Side-chain changes in an antibody Fv designed against ribosomal protein bL21

The target was bacterial large ribosomal subunit protein bL21: MYAIIETGGKQYKVSQGDVIEVELIEAKRHVTFDKVLLISEDGKPEIGTPYVKGAKVSAKVLDTGKDVKVTTFKFKHKTNYHRTIGHRQPFTRVEIEEVKHGA

The starting antibody Fv comprised a heavy and a light variable domain: VH: QVQLVQSGAEVKKPGASVKVSCKAFGYTFTDYIIHWVRQAPGQGLEWVGWILTDVDYANYAQKFQGRVTMTRDTSISTAYMELSRLRSDDTAVYYCARGLNPIMLSTGLDYWGQGTMVTVSS VL: DIQMTQSPSSVSASVGDRVTIACRASQSINNYLNWYQQRPGKAPQLLIYAASTLQSGVPSRFSGSGSGTDFTLTINSLQPEDFATYYCQQYYGTESTFGGGTKLEIK

Predicted starting complex, target first:
């Protein structure tokens, strides 16, 4: 199961356990992303118009910084892709805790 | 080896539609998104949009909204772009390209198809 | 929309020269900038993403720098295969845009 979230003008494909860097957020421990464009489970999408009503993605804040290397730990892919998504600007690094369906 | 192979050149009359195909090789098609970029003769690159490959969900540049449809067939690892109500200024090479990163949708485009020339003339 | 302005539009240089190409965004795009090389008659190829990260397989004579609105691609010690057109691309917004290109010609 994954969701497409929109935050800071960017769109991210996220699943539970993903670590991503987003535009700086005024949150200390936890953040909830409520701009959810799509949720897909077993190839069956719930598509927003533009957002999936009631859907949420919760995440915990890991840290904030500039140009900090972030390693993404995934089991979805057996590629040589070990590159992190990094920013030269202030950012918030989060770990995705849960993808909640809408109503 | 990652490769994107596109359908052959097309000549169309104004008002027609064209559908360009992009077949993926050497990777798991549904793990990455496909972007479409065009280039008019002697001109620069213009982003058309992207499509998710595991579900029918796309994001189009506003300029093409209402005229472009992006689809895919996962059984043959193929993405499609259809452009309708063609006019002479749609004459361009149309490229498909793979997004670098399966996590962030708008990223660098690491592998490109060879391009498909679409000529719109009366 | 975020406009990308490249300069110069063309440059003539010799093998062994150092060339710098500029790209300017109409608003801050953080480091969400890619550089591409396009040889005549070929598809573009990714050189650099995230403003400064070299794509795998790209020679170390290519480098990118900048953040915010002002970005630079530098090619040290030009080689014959480097004569091409170069494009920047922002991917900060929901719609991506390319610069107008810089054609690098052999002198």
């Amino acid at each position: 199961m994954y969701a497409i979230i929109e935050t800071g003008g960017k769109q991210y494909k996220v699943s539970q356990g993903d670590v991503i860097e987003v535009e700086l957020i005024e949150a200390k421990r936890h953040v909830t992303f409520d701009k959810v464009l799509l949720i897909s489970e077993d190839g069956k999408p719930e598509i927003g118009t533009p957002y999936v009503k009631g859907a949420k993605v919760s995440a915990k804040v890991l840290d904030t910084g500039k140009d900090v290397k972030v390693t993404t730990f995934k089991f979805k892919h057996k590629t040589n892709y070990h590159r992190t998504i990094g920013h030269r600007q202030p950012f918030t690094r989060v770990e995705i805790e849960e993808v909640k369906h809408g109503a | 080896q990652v490769q994107l192979v596109q359908s052959g050149a097309e000549v169309k009359k104004p008002g027609a539609s064209v559908k360009v195909s992009c077949k993926a090789f050497g990777y798991t098609f549904t793990d990455y998104i496909i972007h479409w970029v065009r280039q008019a003769p002697g001109q620069g690159l213009e982003w058309v949009g992207w499509i998710l490959t595991d579900v029918d969900y796309a994001n189009y540049a506003q300029k093409f909204q209402g005229r472009v449809t992006m689809t895919r067939d996962t059984s043959i690892s193929t993405a499609y772009m259809e452009l309708s109500r063609l006019r002479s200024d749609d004459t361009a090479v149309y490229y498909c390209a793979r997004g670098l990163n399966p996590i962030m949708l708008s990223t660098g485009l690491d592998y490109w198809g060879q391009g498909t020339m679409v000529t719109v003339s009366s | 929309d975020i406009q990308m302005t490249q300069s110069p539009s063309s440059v003539s240089a010799s093998v062994g020269d150092r060339v710098t190409i500029a790209c300017r965004a109409s608003q801050s795009i953080n480091n969400y900038l890619n550089w591409y090389q396009q040889r005549p008659g070929k598809a573009p190829q990714l050189l650099i993403y995230a403003a400064s990260t070299l794509q795998s397989g790209v020679p170390s004579r290519f480098s990118g720098s900048g953040s915010g609105t002002d970005f630079t691609l530098t090619i040290n010690s030009l080689q014959p295969e480097d004569f091409a057109t170069y494009y920047c691309q922002q991917y900060y917004g929901t719609e991506s845009t390319f610069g107008g290109g810089t054609k690098l010609e052999i002198k």

The site lay mostly on target strands, where nonpolar and aromatic residues such as Y2, I4, Y12, I20, L38 and I47 mingled with polar ones such as E6, K10, Q11, K13 and E23. Numbering is sequential along each chain, and antibody residues are marked heavy or light. All structures and effects described here came from computation, and none was measured. Each mutant was compared with the baseline, the best design up to that point.

1. Heavy D54F replaced an acid in CDR-H2 with an aromatic ring. The starting design had no reliable placement on the target, so the aspartate's partners were unknown. The mutant scored below the baseline. Its placement was also uncertain, leaving no contacts to explain the result.

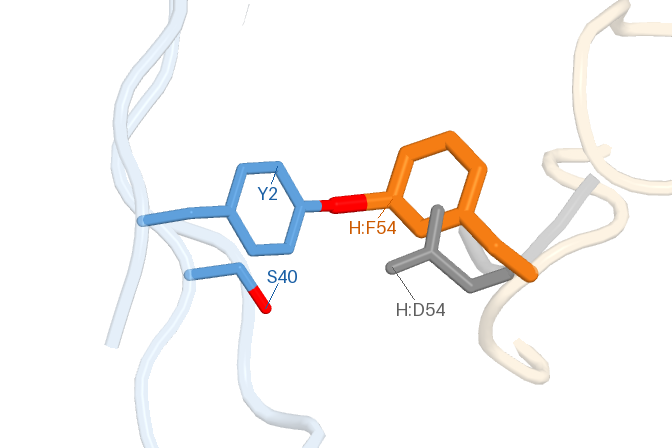
Heavy D54F is shown near target Y2 and S40, with the old side chain gray, the new one orange and target residues blue. The close-ups each come from a single predicted structure, whose polar contacts are dashed; the description keeps to bonds found in a majority of the models.

2. Heavy D54I put a branched aliphatic group at the same position. This was computed to be unfavorable, and again no dependable pose emerged. The two results suggested that hydrophobic bulk was a poor substitute for this aspartate.

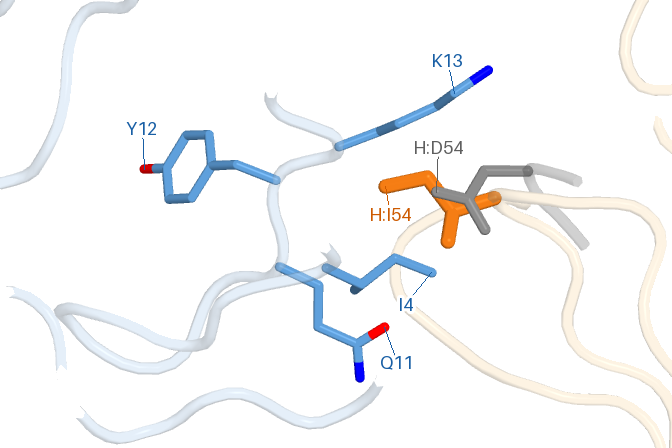
Heavy D54I is shown with target I4, Q11, Y12 and K13, the old binder laid onto the new pose.

3. Heavy G108A added a methyl group to a CDR-H3 glycine whose contacts could not be assigned. The change was predicted to strengthen binding greatly and was carried forward. The complex now had a defined pose, although the alanine made no lasting contact with the target. Alanine permits fewer backbone conformations than glycine, so it may have steadied the loop.

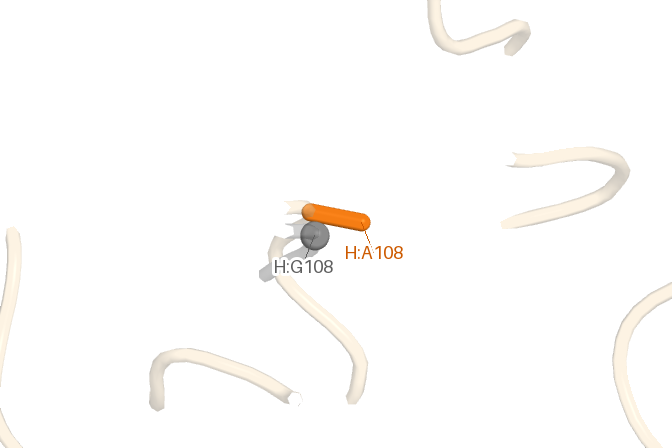
Heavy G108A is shown with no target residue close enough to draw.

4. Heavy N101D and M104L in CDR-H3 were combined with light T94R in CDR-L3. Of the old residues, only the methionine consistently touched the target, at Y12. The mutant scored above the baseline and replaced it. Heavy L104 lay against target K10 and Y12, light R94 formed a salt bridge with target E6, and heavy V55 reached target G43, while heavy D101 had no regular target partner. The added contacts may have helped, but this mutant could not apportion the credit.

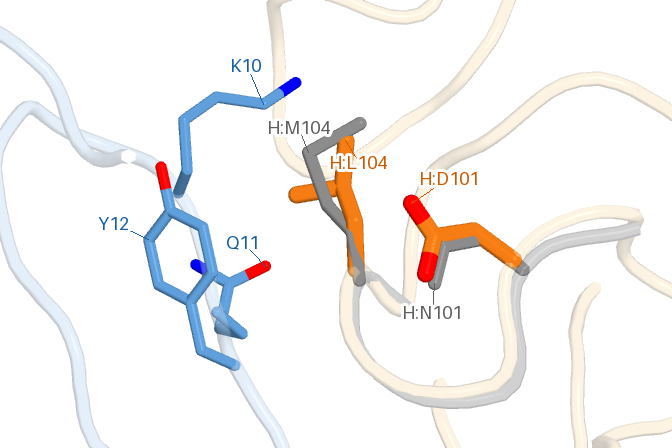
Heavy M104L and N101D are shown with target K10, Q11 and Y12.

5. Heavy P102W replaced a CDR-H3 proline that only grazed target K13. It was predicted to be severely damaging. The tryptophan reached target K74 in a shifted pose, and light N31 and Y32 parted from target Q89 and E23, respectively. Exchanging a backbone constraint for a bulky ring probably disturbed the seating of the loop.

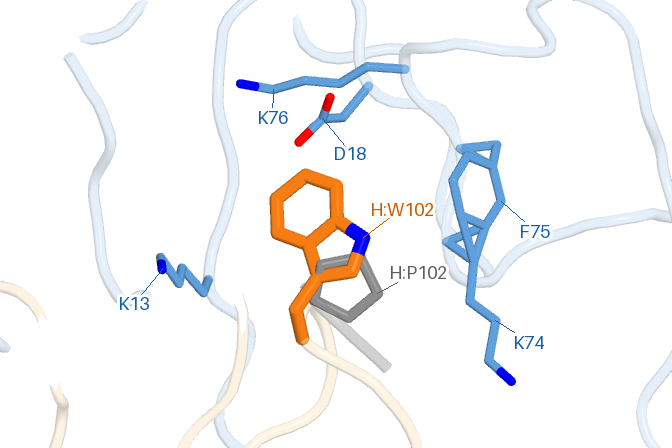
Heavy P102W is shown with target K13, D18, K74, F75 and K76.

6. Heavy S106N exchanged a CDR-H3 hydroxyl, at a residue in marginal contact with target K10, for an amide. The change was computed to be favorable and entered the baseline. The asparagine found no persistent target partner, and as the pose moved, heavy V55 lost target G43 and heavy Y57 lost target I4. These contacts did not explain the gain.

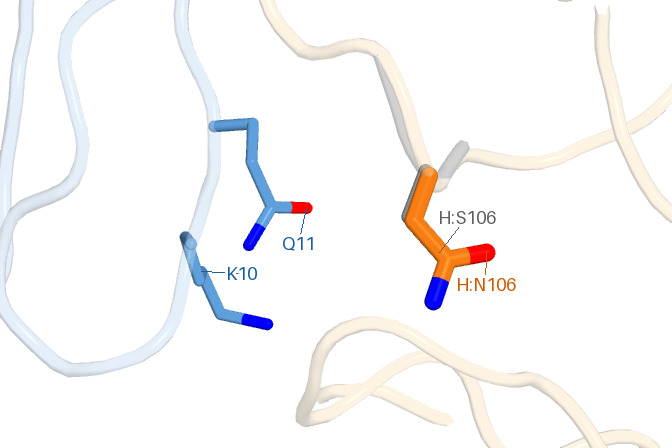
Heavy S106N appears beside target K10 and Q11.

7. Heavy L52V shortened a CDR-H2 residue that rested on target I4. It was predicted to be tolerated, without clear benefit, and was not kept. Valine only brushed target Y2 and I4, but heavy Y57 regained I4, and target K13 acquired a salt bridge from heavy D54 and a backbone hydrogen bond from heavy T30. Light N30 and N31 lost target E23 and Q89, so gains and losses may have cancelled.

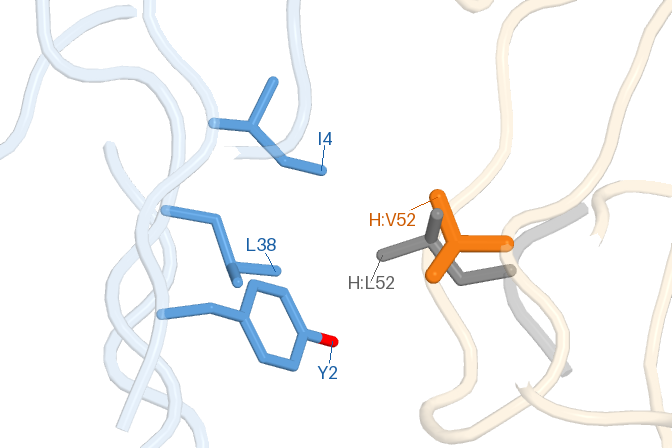
Heavy L52V is shown among target Y2, I4 and L38.

8. Heavy Y57K placed a charge in CDR-H2 where the ring had lain against target L38 and I47. The mutant scored far below the baseline. Lysine retained only L38, and the pose shifted, with heavy D54 forming a salt bridge to target K13. A slender, charged side chain was presumably poor cover for this nonpolar patch.

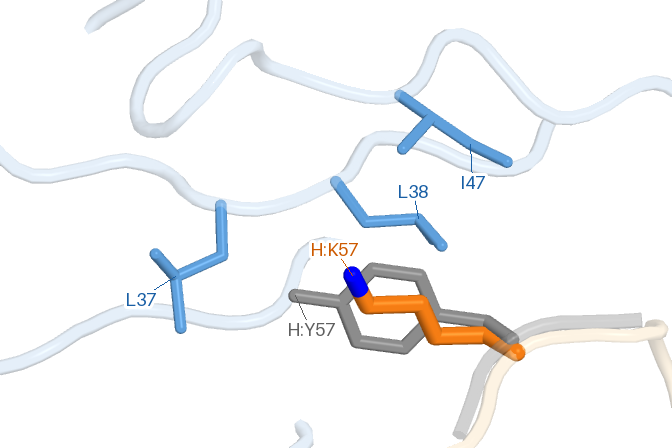
Heavy Y57K is shown with target L37, L38 and I47.

9. Heavy L105F enlarged a CDR-H3 leucine that contacted target I4 and Q11 and shared a backbone hydrogen bond with Q11. The change was predicted to weaken binding. Phenylalanine preserved those interactions and added target K13, and heavy Y57 and N106 also gained contacts. In the altered pose, however, target K10 lost its contact with heavy L104 and its hydrogen bond to the light Y91 backbone. The ring may have fitted only at its neighbors' expense.

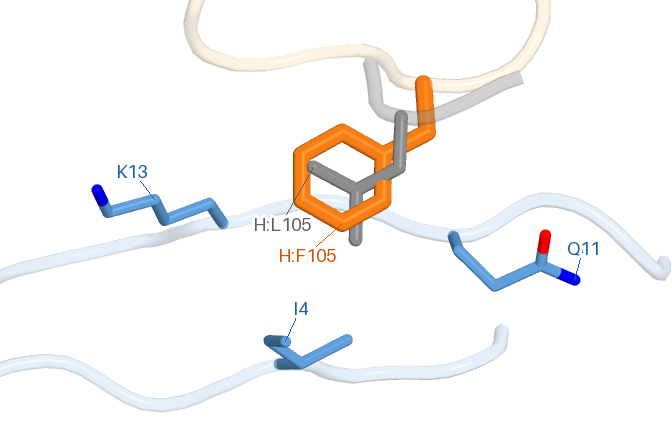
Heavy L105F appears with target I4, Q11 and K13.

10. Heavy T30E in CDR-H1, heavy L104I in CDR-H3 and light N30D in CDR-L1 came together. The threonine had skimmed target K13, the leucine had covered target K10 and Y12, and the asparagine had hydrogen-bonded to target E23 while touching Q89. The combination was computed to be strongly unfavorable. The pose moved, light D30 sat close to the like-charged target E23, and target K10 lost both heavy residue 104 and its hydrogen bond to the light Y92 backbone. Heavy E30 remained peripheral. Repulsion and a looser hold on K10 were plausible causes, though neither was isolated.

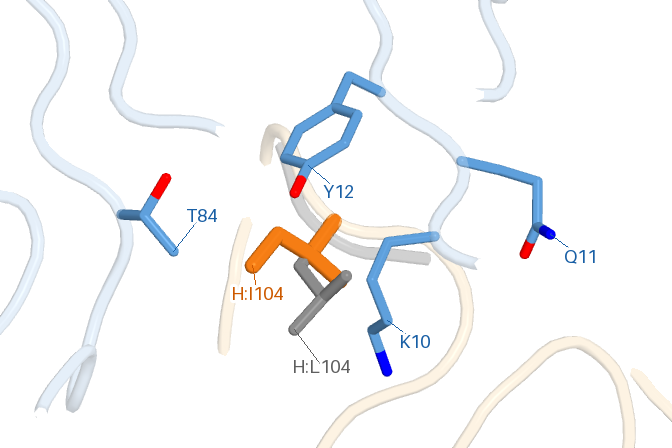
Heavy L104I is shown with target K10, Q11, Y12 and T84, the old binder laid onto the new pose.

11. Heavy V55I extended a CDR-H2 side chain that leaned on target P45. The mutant scored about level with the baseline, which was retained. In a shifted pose, isoleucine touched target L38 and G43 as well as P45, and heavy Y57 reached target I4. Broader contact here apparently added little.

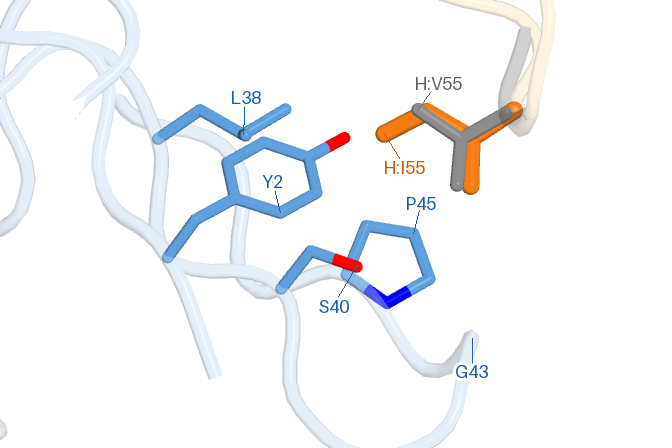
Heavy V55I is shown with target Y2, L38, S40, G43 and P45, the old binder superposed on the new pose.

12. Heavy I103W altered a CDR-H3 residue that nestled against target Y12 and I20 and was hydrogen-bonded, backbone to backbone, with target K13. The change was predicted to be damaging. Tryptophan kept the hydrogen bond and I20 but lost Y12, suggesting that the compact isoleucine fitted this pair of side chains better than a broad ring.

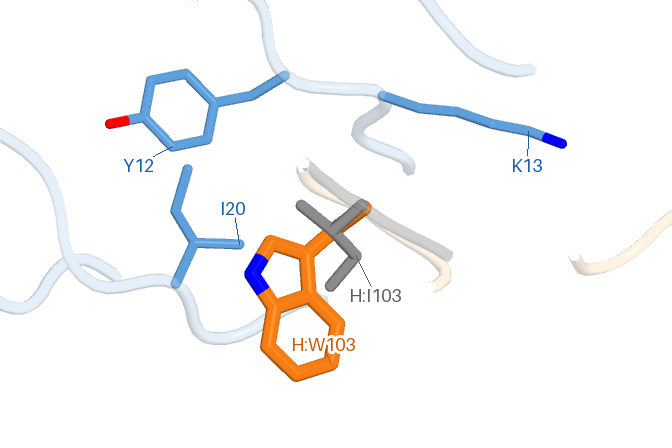
Heavy I103W is shown beside target Y12, K13 and I20.

13. Heavy L104M restored the original methionine where leucine had contacted target K10 and Y12. The reversal was computed to be neutral, and leucine stayed. Methionine held both partners in a shifted pose, while heavy V55 met target G43 and the heavy N106 backbone bonded to target K10. Either side chain seemed adequate, so heavy M104L was unlikely to explain mutant 4 alone.

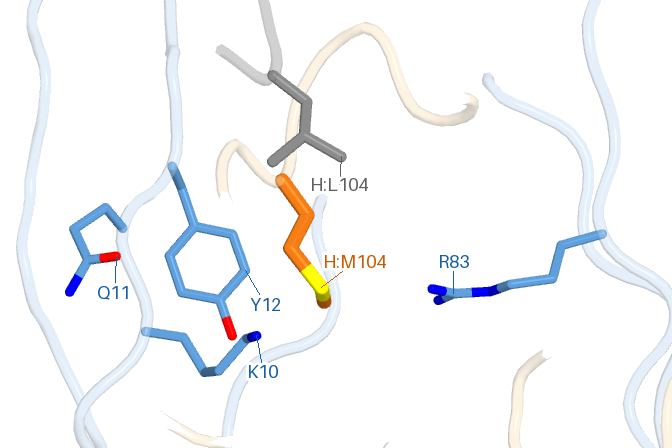
Heavy L104M appears with target K10, Q11, Y12 and R83.

14. Heavy L52F introduced a ring at the CDR-H2 leucine adjoining target I4. The mutant scored below the baseline. Phenylalanine spread across target Y2, I4 and K13, the pose changed, and heavy Y57 and L105 gained target I4 and Y12, respectively. The added contacts did not explain the decline, although the tolerance of valine hinted at a limit on size.

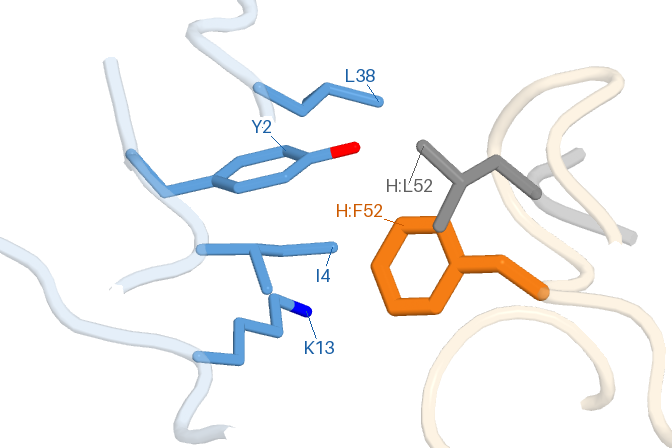
Heavy L52F is shown among target Y2, I4, K13 and L38.

15. Light R94S removed the CDR-L3 arginine that formed a salt bridge with target E6. It was predicted to be tolerated, with little effect either way, and the baseline kept arginine. Serine made only glancing contact with target G9 and Q11. The salt bridge thus appeared dispensable, perhaps because pairing the charges scarcely repaid the cost of displacing their water.

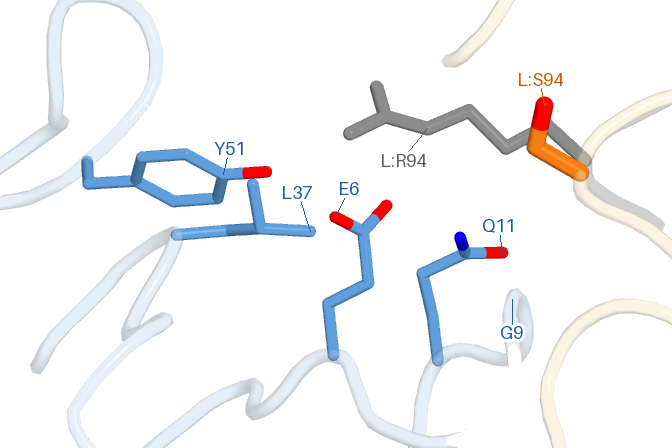
Light R94S is shown with target E6, G9, Q11, L37 and Y51.

16. Heavy N106R put a long cation at a CDR-H3 position that lacked a stable target contact. The change was predicted to weaken binding sharply, and the antibody could no longer be placed reliably. Since serine here had bordered target K10, crowding or repulsion from that lysine was a possible cause.

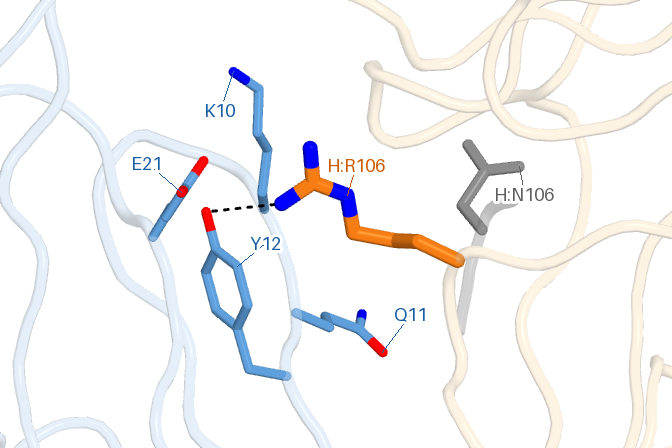
Heavy N106R appears with target K10, Q11, Y12 and E21.

17. Heavy P102Q and L105T made CDR-H3 more polar. The proline had lightly touched target K13, and the leucine had engaged target I4 and Q11. The pair was computed to be unfavorable. Glutamine stayed marginal, while threonine kept the leucine's contacts and backbone bond and added a hydrogen bond to Q11. The pose shifted, bringing heavy V55 to target G43. Lost rigidity or poorer nonpolar cover of I4 might have been responsible, but the changes were not separated.

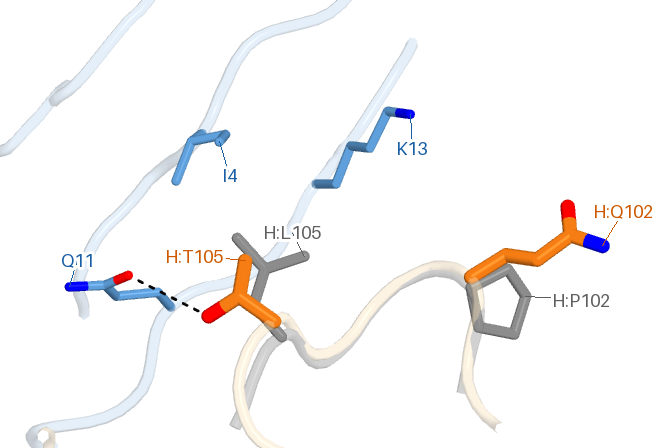
Heavy P102Q and L105T are shown with target I4, Q11 and K13.

18. Heavy D31K and I33N changed two CDR-H1 residues, neither in sustained contact with the target. Together they were predicted to be advantageous, and both were kept. The new residues also lacked steady target partners. Elsewhere, heavy Y57 gained target I4 and heavy L105 gained target K13, while light N31, Y32 and Y91 lost interactions with target Q89, E23 and K10, respectively. The benefit was probably indirect and could not be assigned to either change.

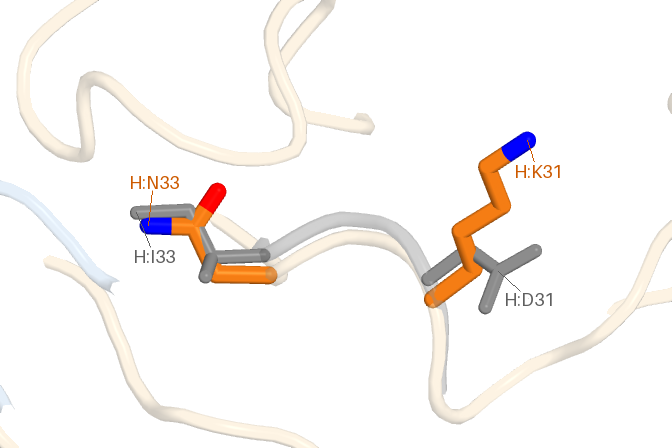
Heavy D31K and I33N are shown with no target residue near enough to draw.

Mutant 18 was the best design overall, scoring far above the start with a confidently modelled interface. It carried heavy D31K, I33N, N101D, M104L, S106N and G108A, together with light T94R.

Its sequence was: VH: QVQLVQSGAEVKKPGASVKVSCKAFGYTFTKYNIHWVRQAPGQGLEWVGWILTDVDYANYAQKFQGRVTMTRDTSISTAYMELSRLRSDDTAVYYCARGLDPILLNTALDYWGQGTMVTVSS VL: DIQMTQSPSSVSASVGDRVTIACRASQSINNYLNWYQQRPGKAPQLLIYAASTLQSGVPSRFSGSGSGTDFTLTINSLQPEDFATYYCQQYYGRESTFGGGTKLEIK

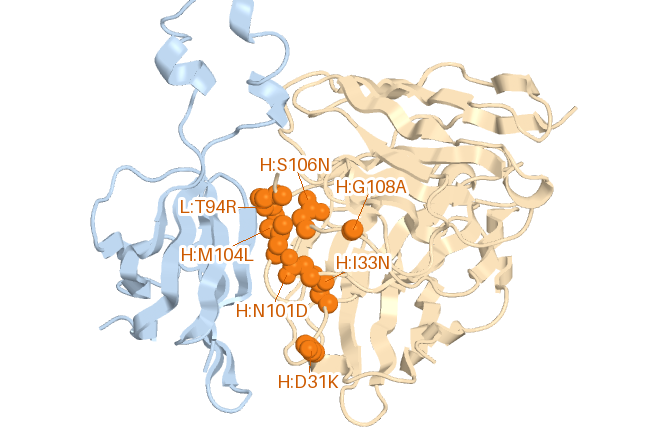
The whole final complex is shown with the target pale blue, the binder pale orange and the side chains that differ from the start as orange spheres.

The predictions favored a CDR-H3 that paired its backbone with target Q11 and K13 and covered the surrounding surface with medium-sized nonpolar side chains: isoleucine at heavy 103 against target Y12 and I20, leucine or methionine at heavy 104 against target K10 and Y12, and leucine at heavy 105 against target I4. Around that core they preferred proline at heavy 102, asparagine at heavy 106 and especially alanine at heavy 108, all with little direct contact and perhaps serving loop shape. The heavy K31 and N33 pair was also favored.

In CDR-H2, the models favored tyrosine at heavy 57 over target I4, L38 and I47, modest aliphatic residues at heavy 52 and 55, and aspartate at heavy 54, which finally hydrogen-bonded to target Y2. Light N30 offered a neutral hydrogen-bond partner to target E23, and light Y32 and Y92 lay against target K10, whereas the salt bridge from light 94 appeared optional. The predictions argued against aromatic bulk at heavy 52, 54, 102, 103 and 105, lysine at heavy 57, arginine at heavy 106 and, less certainly, an acid facing target E23.